User: The target is a DUF2187 domain-containing protein from Clostridia.

Target sequence: MAREMEFRMERDGLIQAGDHVELKEDTANTMAGIMYYYTIKDAIAMSNNTKKKLHRFDGTVKSIEASESYWTVTVEIEE

Starting antibody Fv: VH: QVQLVQSGAEVKKPGASVKVSCKAFGYTFTDSYMHWVRQAPGQGLEWVGWISFDDGETNYAQKFQGRVTMTRDTSISTAYMELSRLRSDDTAVYYCARLEGHFPFLAIWGQGTMVTVSS VL: DIQMTQSPSSVSASVGDRVTIACRASESVTILFNWYQQRPGKAPQLLIYAGSRLKSGVPSRFSGSGSGTDFTLTINSLQPEDFATYYCQQGYEYRWTFGGGTKLEIK

Co-folded model of the target and the binder:
């Protein structure tokens, strides 16, 4: 089943909907246990924390929505 | 857009207590933490503790254990920090800071509250 | 608690210079590591989060690198508005800790 993840992008124009992207995983021990953070390759955008580890580190940009000072990138991941 | 607005400056005598408020404007998630950080004149940043808006759980730096109490009122989006048995070395600017949404590293800071403790 | 050792405590530099500030954590903080700029009389402002990510609106002359225990803030082509104090901060544990600060003075 496809999983959608949101990524915060601090600069516009780096990727577009339909792009294939690769992800980097980082982990941290936190008060809530082990957390995973995912970054679109070349530091384009970073996800919020999650307890649900990915098993596949690539996906397709589904949408990019502008906010006041940043962009929310939704990536679809087939895992 | 979230803004944090703190109560005004306070002047206190040694032995007194001070209660600083921090009101969030704009909508924020109740599952985030409010941190308190202080800065004595000419000195660096010192973490005081945090309070969870969700359940009111607190965690204090050891230095302040037994003297600081943090509370919150979710109905008015306001956090409080009370410091008791004040000493002259508690003179500092006290900041509230919280994370924007669920991003654990995007802190938003209040404007600071100067607390002066002098005889 | 995770201790943050920041160096140098002050730097004097000219407009156009490259300045590098270092911070070492006593334990790995992974990427849960931030840099703040504080101008005199103002609250700290986030510059860089997650070790290397520039917040929106921060000029590209700022860069951060590192993960784990050793982190670096670099300012390329120093500008007059960069005169400020810089703090590193770990957010890995539930208890925040800050470096001692680096005061950047423009000569």
């Amino acid at each position: 089943m496809a999983r959608e993840m949101e990524f915060r992008m601090e600069r516009d124009g780096l990727i577009q909907a339909g792009d294939h992207v690769e992800l980097k995983e980082d982990t941290a021990n936190t008060m809530a246990g082990i957390m995973y953070y995912y970054t679109i390759k070349d530091a384009i955008a970073m996800s919020n924390n999650t307890k649900k580890k990915l098993h596949r580190f690539d996906g397709t940009v589904k949408s990019i929505e502008a906010s006041e000072s940043y962009w929310t990138v939704t990536v679809e991941i087939e895992e | 857009q979230v803004q944090l607005v703190q109560s005004g400056a306070e002047v206190k005598k040694p032995g007194a207590s001070v209660k600083v408020s921090c009101k969030a404007f704009g909508y924020t998630f109740t599952d985030s933490y409010m941190h308190w950080v202080r800065q004595a004149p000419g000195q660096g940043l010192e973490w005081v503790g945090w309070i969870s808006f969700d359940d009111g759980e607190t965690n204090y730096a050891q230095k302040f254990q037994g003297r600081v109490t943090m509370t919150r009122d979710t109905s008015i989006s306001t956090a409080y920090m009370e410091l008791s048995r004040l000493r002259s070395d508690d003179t500092a600017v006290y900041y509230c800071a919280r994370l924007e949404g669920h991003f654990p590293f995007l802190a938003i800071w209040g404007q600071g509250t100067m607390v002066t403790v002098s005889s | 608690d995770i201790q943050m050792t920041q160096s140098p405590s002050s730097v004097s530099a000219s407009v156009g210079d490259r300045v590098t500030i270092a911070c070492r954590a006593s334990e790995s903080v992974t990427i849960l590591f931030n840099w703040y700029q504080q101008r005199p009389g103002k609250a700290p402002q986030l510059l860089i989060y997650a070790g290397s990510r520039l917040k929106s609106g921060v000029p590209s002359r700022f860069s951060g690198s590192g993960s784990g225990t050793d982190f670096t803030l670099t300012i390329n082509s120093l500008q007059p508005e960069d005169f400020a104090t810089y703090y590193c901060q770990q957010g890995y544990e539930y208890r925040w800790t800050f470096g001692g600060g680096t005061k950047l003075e423009i000569k």

All structures and outcomes discussed here are computed predictions, not measurements.

Numbering each chain sequentially, with H: and L: marking the antibody's heavy and light chains and no prefix on the target, what is the verdict on L:Ile31Val with L:Tyr92Arg?

Model: Predicted to be detrimental, so the starting design remains the parent, the best so far on which each variant is built. There, L:Ile31 in CDR-L1 rests against target Asp26 and Met46, while L:Tyr92 in CDR-L3 lies on Ala28 and Asn29 and hydrogen-bonds to the Asn29 backbone. The variant cannot be placed reliably on the target, so its contacts offer no explanation.

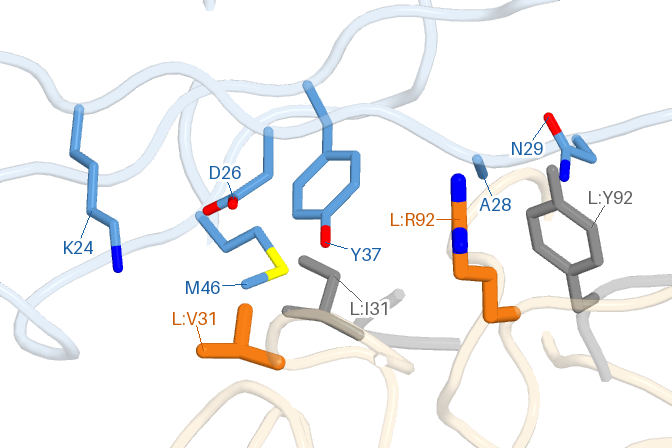
L:Tyr92Arg and L:Ile31Val, with old side chains in gray, new ones in orange, and target residues including Asp26, Asn29 and Met46 in blue. In every panel, a dashed line is a polar contact in that particular model; the text counts only contacts that most of the models share.

User: Is H:His102Thr with L:Tyr92Glu an improvement over the parent?

Model: Yes, a predicted improvement, and both swaps carry forward. In CDR-H3, H:Thr102 stays against target Asn48, but a backbone hydrogen bond to Asn49 replaces the one to Asn48. L:Glu92 gives up the tyrosine's packing and hydrogen bond and only grazes Asn29. Nearby light-chain contacts show both gains and losses, so the source of the benefit is unclear.

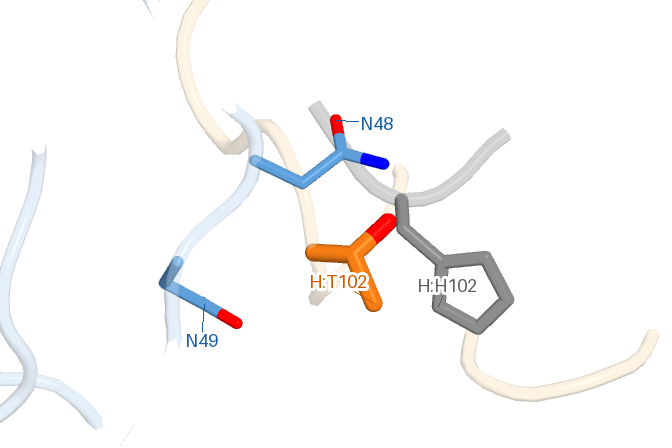
H:His102Thr beside target Asn48 and Asn49.

User: How do H:Tyr33His and L:Glu92Thr together affect affinity?

Model: Predicted affinity decreases, and the parent stays. The faint contacts of H:Tyr33 in CDR-H1 with target Met31 and of L:Glu92 with Asn29 disappear. H:Trp50 also leaves Met31, and L:Glu93 loses its backbone hydrogen bond with Asn29. The pair seems to loosen the hold on this stretch of the target, though either swap could be responsible.

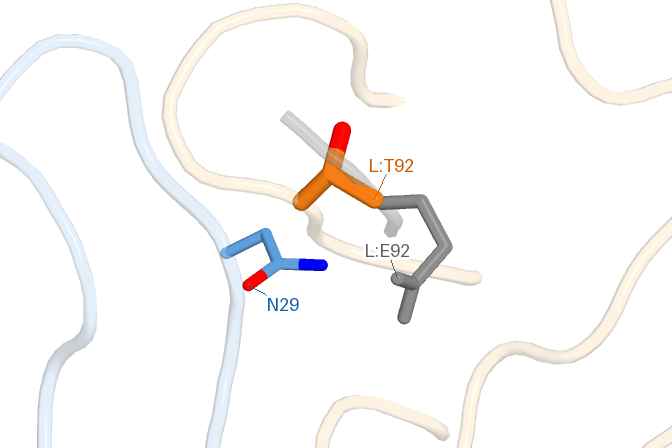
L:Glu92Thr near target Asn29.

User: Is L:Arg53Glu an upgrade over the parent?

Model: No, it is modelled as a large downgrade and is dropped. L:Arg53 in CDR-L2 forms a salt bridge with target Asp26, hydrogen-bonds to Thr39 and lies against Thr39 and Ile44. Glutamate keeps just the Ile44 contact. Reversing the charge probably turns attraction to Asp26 into repulsion.

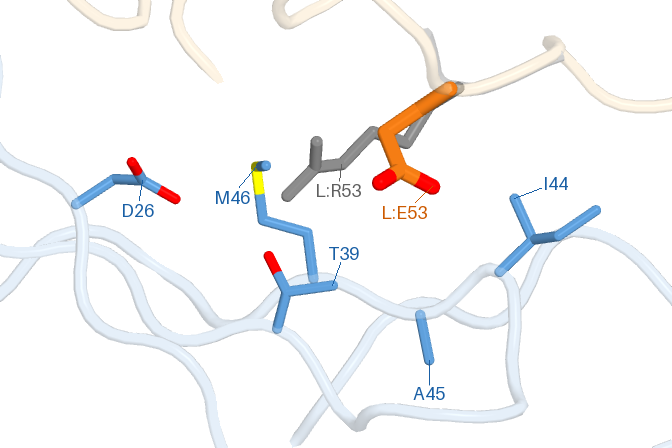
L:Arg53Glu among target Asp26, Thr39, Ile44 and Met46.

User: Does L:Val29Ile make a better, worse or equivalent binder?

Model: Equivalent in the prediction, so the parent keeps valine. Neither side chain makes lasting contact with the target from this CDR-L1 position, which may be why an extra methylene group matters little.

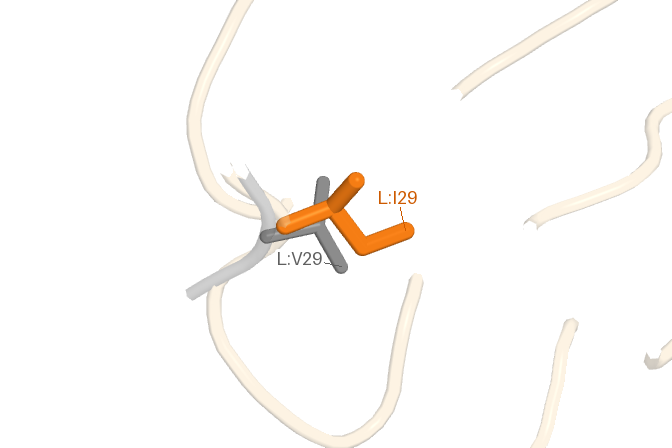
L:Val29Ile, with no target residue close enough to show.

User: Tell me whether L:Ile31Phe with L:Lys55Asn affects binding.

Model: It seems to: predicted binding weakens sharply, and neither swap is kept. L:Ile31 fits against target Asp26, Tyr37 and Met46. Phenylalanine retains these and reaches Thr27 and Ala28, while L:Thr30 loses Ala28. In CDR-L2, L:Lys55 skims Glu10, and asparagine skims Arg8 and Glu10. The larger ring may disturb the seating of CDR-L1 despite touching more of the target, but its effect cannot be separated from that of L:Lys55Asn.

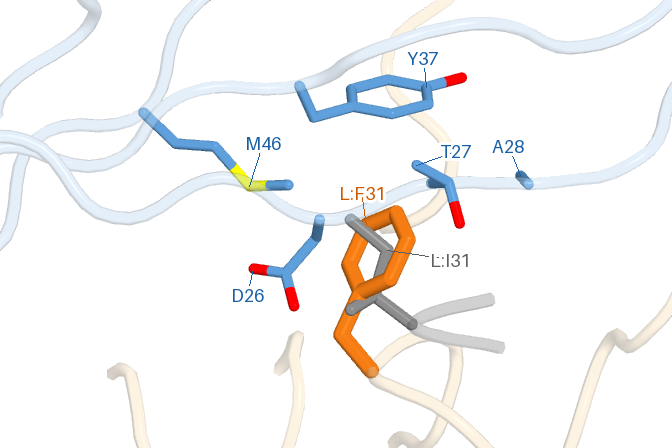
L:Ile31Phe with target Asp26, Thr27, Ala28, Tyr37 and Met46.

User: Verdict on L:Leu54Tyr with L:Ser56Glu?

Model: Detrimental, as computed, so the parent stands. In CDR-L2, L:Tyr54 trades leucine's marginal contact with target Glu10 for packing against Arg11. L:Glu56 keeps the backbone hydrogen bond to Glu10 and touches Ser69, but loses serine's hydrogen bond to the Ser69 backbone. That loss, or a new negative charge beside Glu10, could account for the decline.

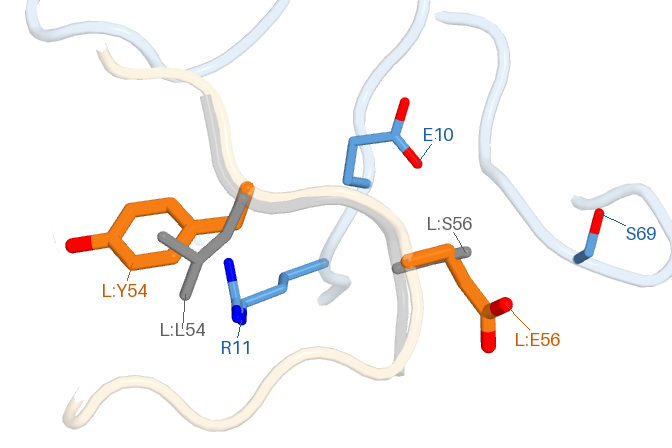
L:Ser56Glu and L:Leu54Tyr near target Glu10, Arg11 and Ser69.

User: Does the variant with H:Trp50Met and L:Glu93Thr improve on the parent?

Model: No, it is a predicted step backward and is set aside. H:Trp50 in CDR-H2 leans on target Met31, and L:Glu93 lies against Asn29, hydrogen-bonded backbone to backbone. Neither replacement holds a steady contact. Gains at L:Leu32 and L:Arg53 apparently do not make up for losing the aromatic surface and the backbone pairing together.

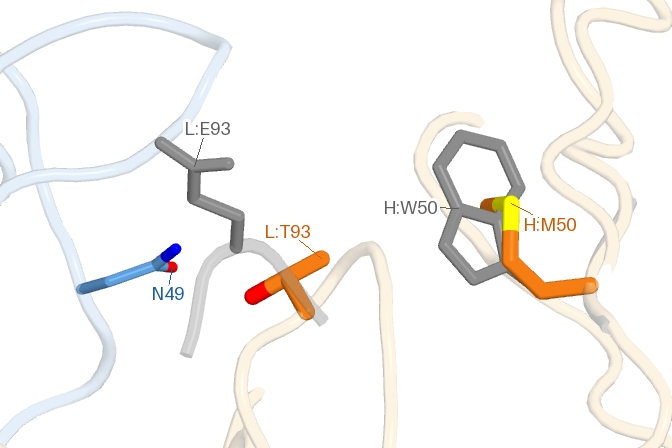
L:Glu93Thr and H:Trp50Met with target Asn49, the old binder overlaid on the new pose.

User: Evaluate the effect of L:Tyr94Gly on affinity.

Model: Predicted affinity increases, and this becomes the parent. L:Tyr94 in CDR-L3 presses against target Thr30 and Met31. Glycine hardly reaches Met31, but L:Leu32 now meets target Thr30. Removing the bulky ring plausibly lets this target loop settle more comfortably against the light chain.

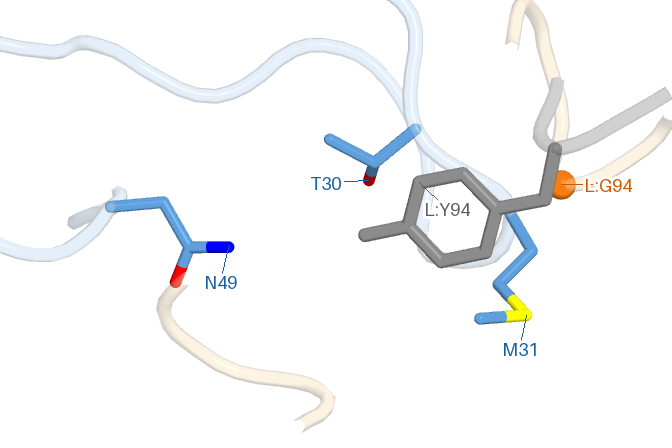
L:Tyr94Gly with target Thr30, Met31 and Asn49.

User: Is L:Glu93His an upgrade for binding?

Model: No, it is a predicted sideways move, and glutamate stays. Histidine preserves the backbone pairing and packing with target Asn29. Glutamate's additional hydrogen bond to Asn29 goes, as does the bond from L:Thr30 to the Asn29 backbone. This suggests that the negative charge at L:93 is dispensable.

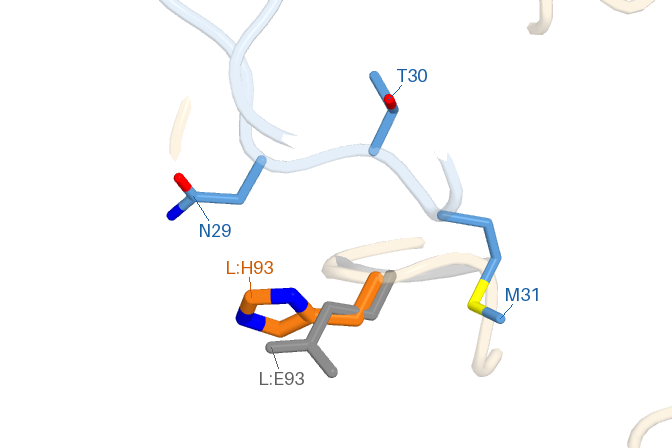
L:Glu93His alongside target Asn29, Thr30 and Met31.

User: Evaluate L:Arg53Ile with L:Glu93Tyr: better binder, worse binder, or equivalent?

Model: A better binder by prediction, and both swaps join the parent. L:Ile53 exchanges arginine's hydrogen bond and packing at target Thr39 for contact with Ile44 and Met46, nonpolar partners well suited to isoleucine. L:Tyr93 reproduces glutamate's interactions with Asn29. Meanwhile H:Thr102 gains a hydrogen bond to Asn48, and CDR-H3 loses its backbone bonds to Asn49. The hydrophobic packing is a plausible cause, though the swaps are not separated.

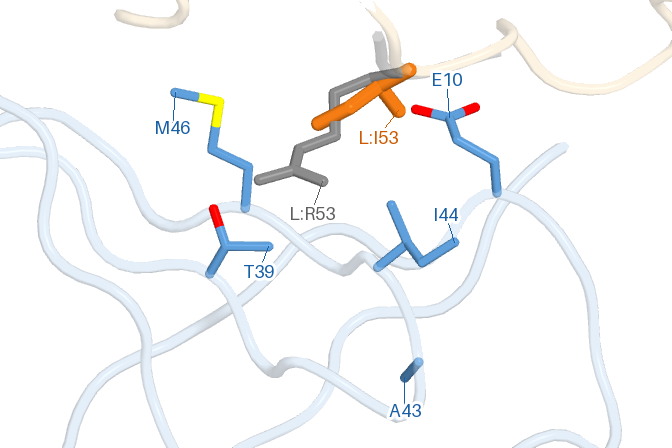
L:Arg53Ile with target Thr39, Ala43, Ile44 and Met46.

User: Tell me whether L:Gly94Asp affects binding.

Model: It doesn't appear to in the prediction, so glycine stays. Where glycine only brushes target Thr30 and Met31, aspartate sits against both and hydrogen-bonds to the Met31 backbone. However, H:Tyr33 and H:Trp50 lose Met31, and L:Thr30 loses Thr27. The gains and losses may cancel.

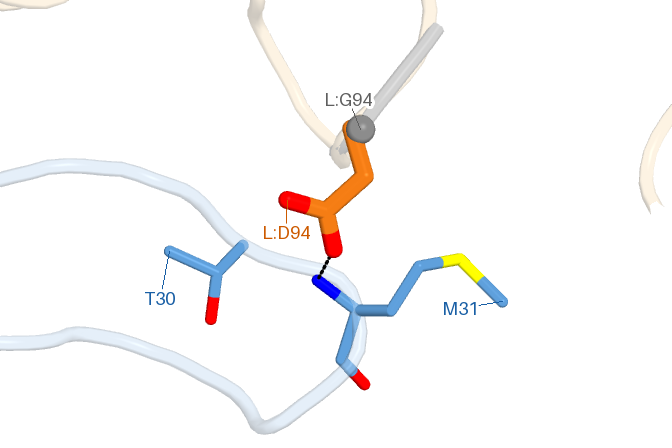
L:Gly94Asp beside target Thr30 and Met31.

User: Verdict on H:Phe105Leu with L:Gly94Leu?

Model: Expected to be detrimental, and neither is kept. H:Phe105 in CDR-H3 touches target Met46, a contact that leucine does not maintain. L:Leu94 settles against Met31, but H:Tyr33 loses that residue and L:Thr30 lets go of Asn29. Bulk at L:94 may be unwelcome, as the result with tyrosine suggests, though the heavy-chain swap could contribute.

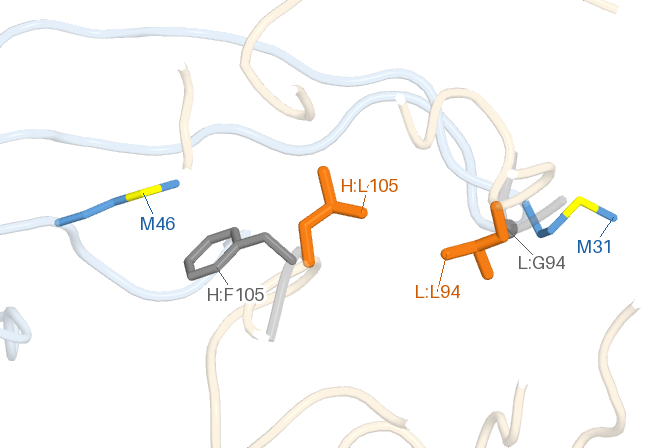
L:Gly94Leu and H:Phe105Leu with target Met31 and Met46.

User: Is H:Glu100Asp with L:Glu92Arg an improvement over the parent?

Model: No, it is predicted to be a large step backward, and the parent stays. H:Glu100 in CDR-H3 forms a salt bridge with target Arg8 that aspartate loses, probably because it is too short. L:Arg92 reverses a charge and reduces glutamate's hydrogen bond with Asn29 to a glancing contact, while L:Thr30 loses Thr27 and Asn29. Separate parts of the interface suffer, so neither swap can take all the blame.

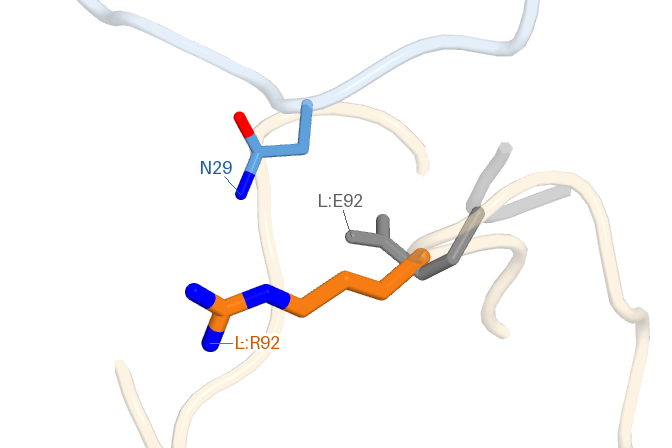
L:Glu92Arg near target Asn29.

User: What do L:Leu54Ile and L:Tyr93Arg together do to affinity?

Model: They have no discernible effect on predicted affinity and are not adopted. L:Ile54 replaces a slight touch on target Glu10 with a backbone hydrogen bond to Arg11. L:Arg93 keeps the backbone pairing and packing with Asn29, although tyrosine's additional hydrogen bond and that of L:Glu92 are lost. Very different side chains seem acceptable at L:93 as long as the backbone pairing survives.

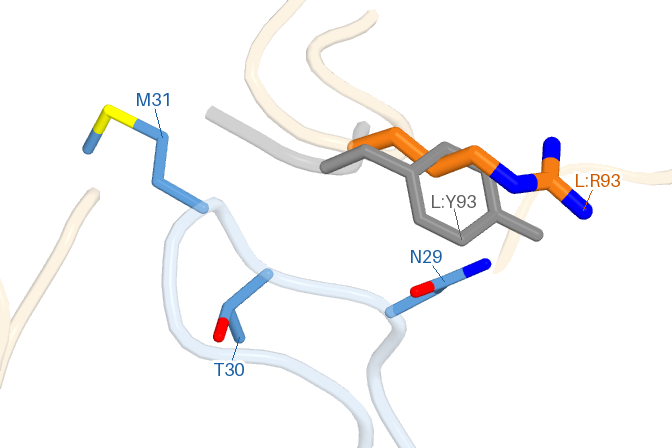
L:Tyr93Arg alongside target Asn29, Thr30 and Met31.

User: Is H:Phe105Asn an upgrade over the parent?

Model: No, it is modelled as a sideways move, so phenylalanine remains. Asparagine gives up the contact with target Met46, while L:Ile53 picks up Ala43. The ring appears dispensable, perhaps because other residues also cover Met46. This points toward L:Gly94Leu as the costlier half of the earlier leucine pair, without proving it.

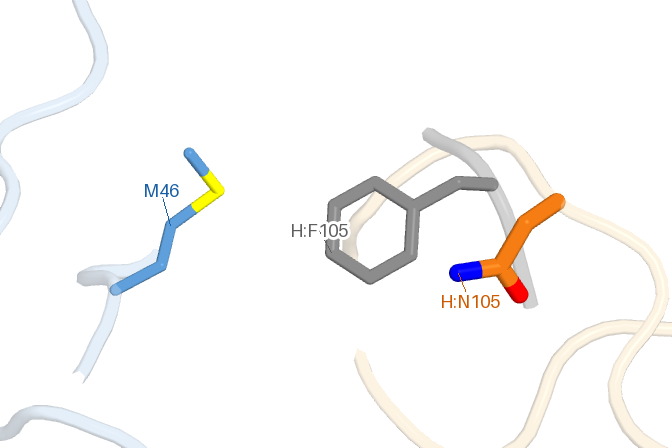
H:Phe105Asn near target Met46.

User: Is the binder better, worse or equivalent with L:Thr30Ser and L:Glu92Asp?

Model: Equivalent, as computed, and the parent is unchanged. In CDR-L1, L:Ser30 loses target Thr27 but still lies against Ala28 and Asn29 and bonds to the Asn29 backbone. L:Asp92 keeps glutamate's hydrogen bond to Asn29 and also nestles against it. These conservative swaps retain the hydroxyl and the carboxylate, which probably explains the tolerance.

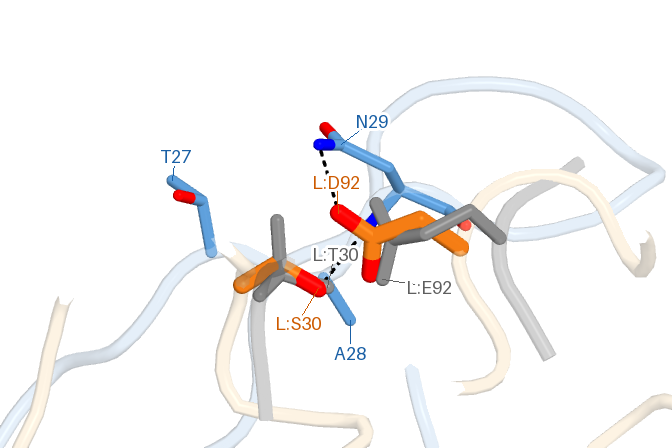
L:Thr30Ser and L:Glu92Asp with target Thr27, Ala28 and Asn29.

User: Tell me whether H:Tyr33Asp affects binding.

Model: It doesn't appear to change predicted binding, and tyrosine stays. The H:Tyr33 ring rests on target Met31, whereas aspartate finds no stable partner on the target. That contact therefore seems to contribute little.

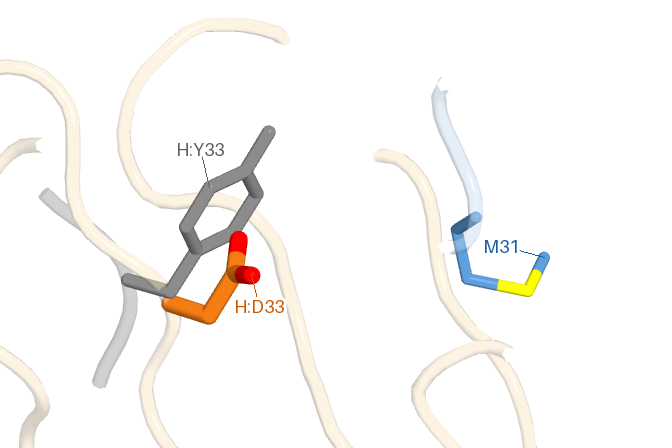
H:Tyr33Asp near target Met31.

User: Which design comes out best, and what does this target want from a binder?

Model: The best design carries H:His102Thr, L:Arg53Ile, L:Tyr92Glu, L:Glu93Tyr and L:Tyr94Gly. It is predicted to bind far better than the start, with a confidently modelled interface.

Its sequence is: VH: QVQLVQSGAEVKKPGASVKVSCKAFGYTFTDSYMHWVRQAPGQGLEWVGWISFDDGETNYAQKFQGRVTMTRDTSISTAYMELSRLRSDDTAVYYCARLEGTFPFLAIWGQGTMVTVSS VL: DIQMTQSPSSVSASVGDRVTIACRASESVTILFNWYQQRPGKAPQLLIYAGSILKSGVPSRFSGSGSGTDFTLTINSLQPEDFATYYCQQGEYGRWTFGGGTKLEIK

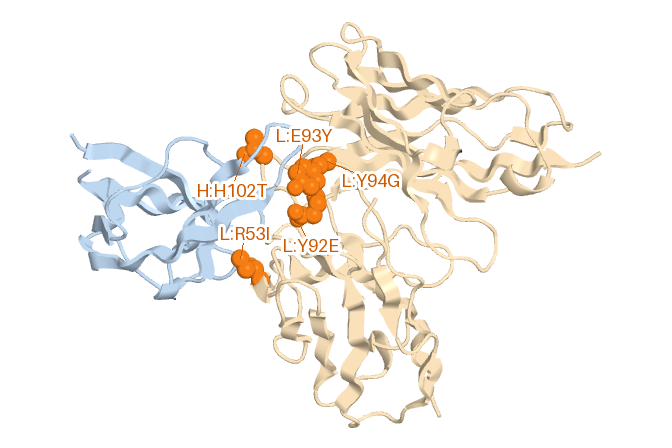
The whole final complex, with the target in pale blue, the binder in pale orange and the side chains that differ from the start as orange spheres.

The predictions favor nonpolar side chains over the target's strand residues Tyr37, Ile44 and Met46, a patch covered by L:Ile31, L:Ala50, L:Ile53 and H:Phe103 through H:Phe105. Around target Asn29 they favor hydrogen bonding, with a small hydroxyl residue at L:30, an acidic residue at L:92 and backbone pairing at L:93, which glutamate, histidine, tyrosine and arginine all support. Near target Met31, glycine or aspartate suits L:94, and H:Trp50 is the safer choice over methionine.

Elsewhere, the favored arrangement has H:Glu100 reaching target Arg8, H:Thr102 bonding to Asn48, L:Tyr49 bonding to Glu10, and L:Ser56 linking Glu10 and Ser69. The rings of H:Tyr33 and H:Phe105 each appear replaceable.

The clearest things to avoid, each isolated by a single swap, are glutamate at L:53 and tyrosine at L:94. Paired swaps argue less directly against leucine at L:94, arginine or threonine at L:92, threonine at L:93, glutamate at L:56, resizing L:Ile31 and shortening H:Glu100.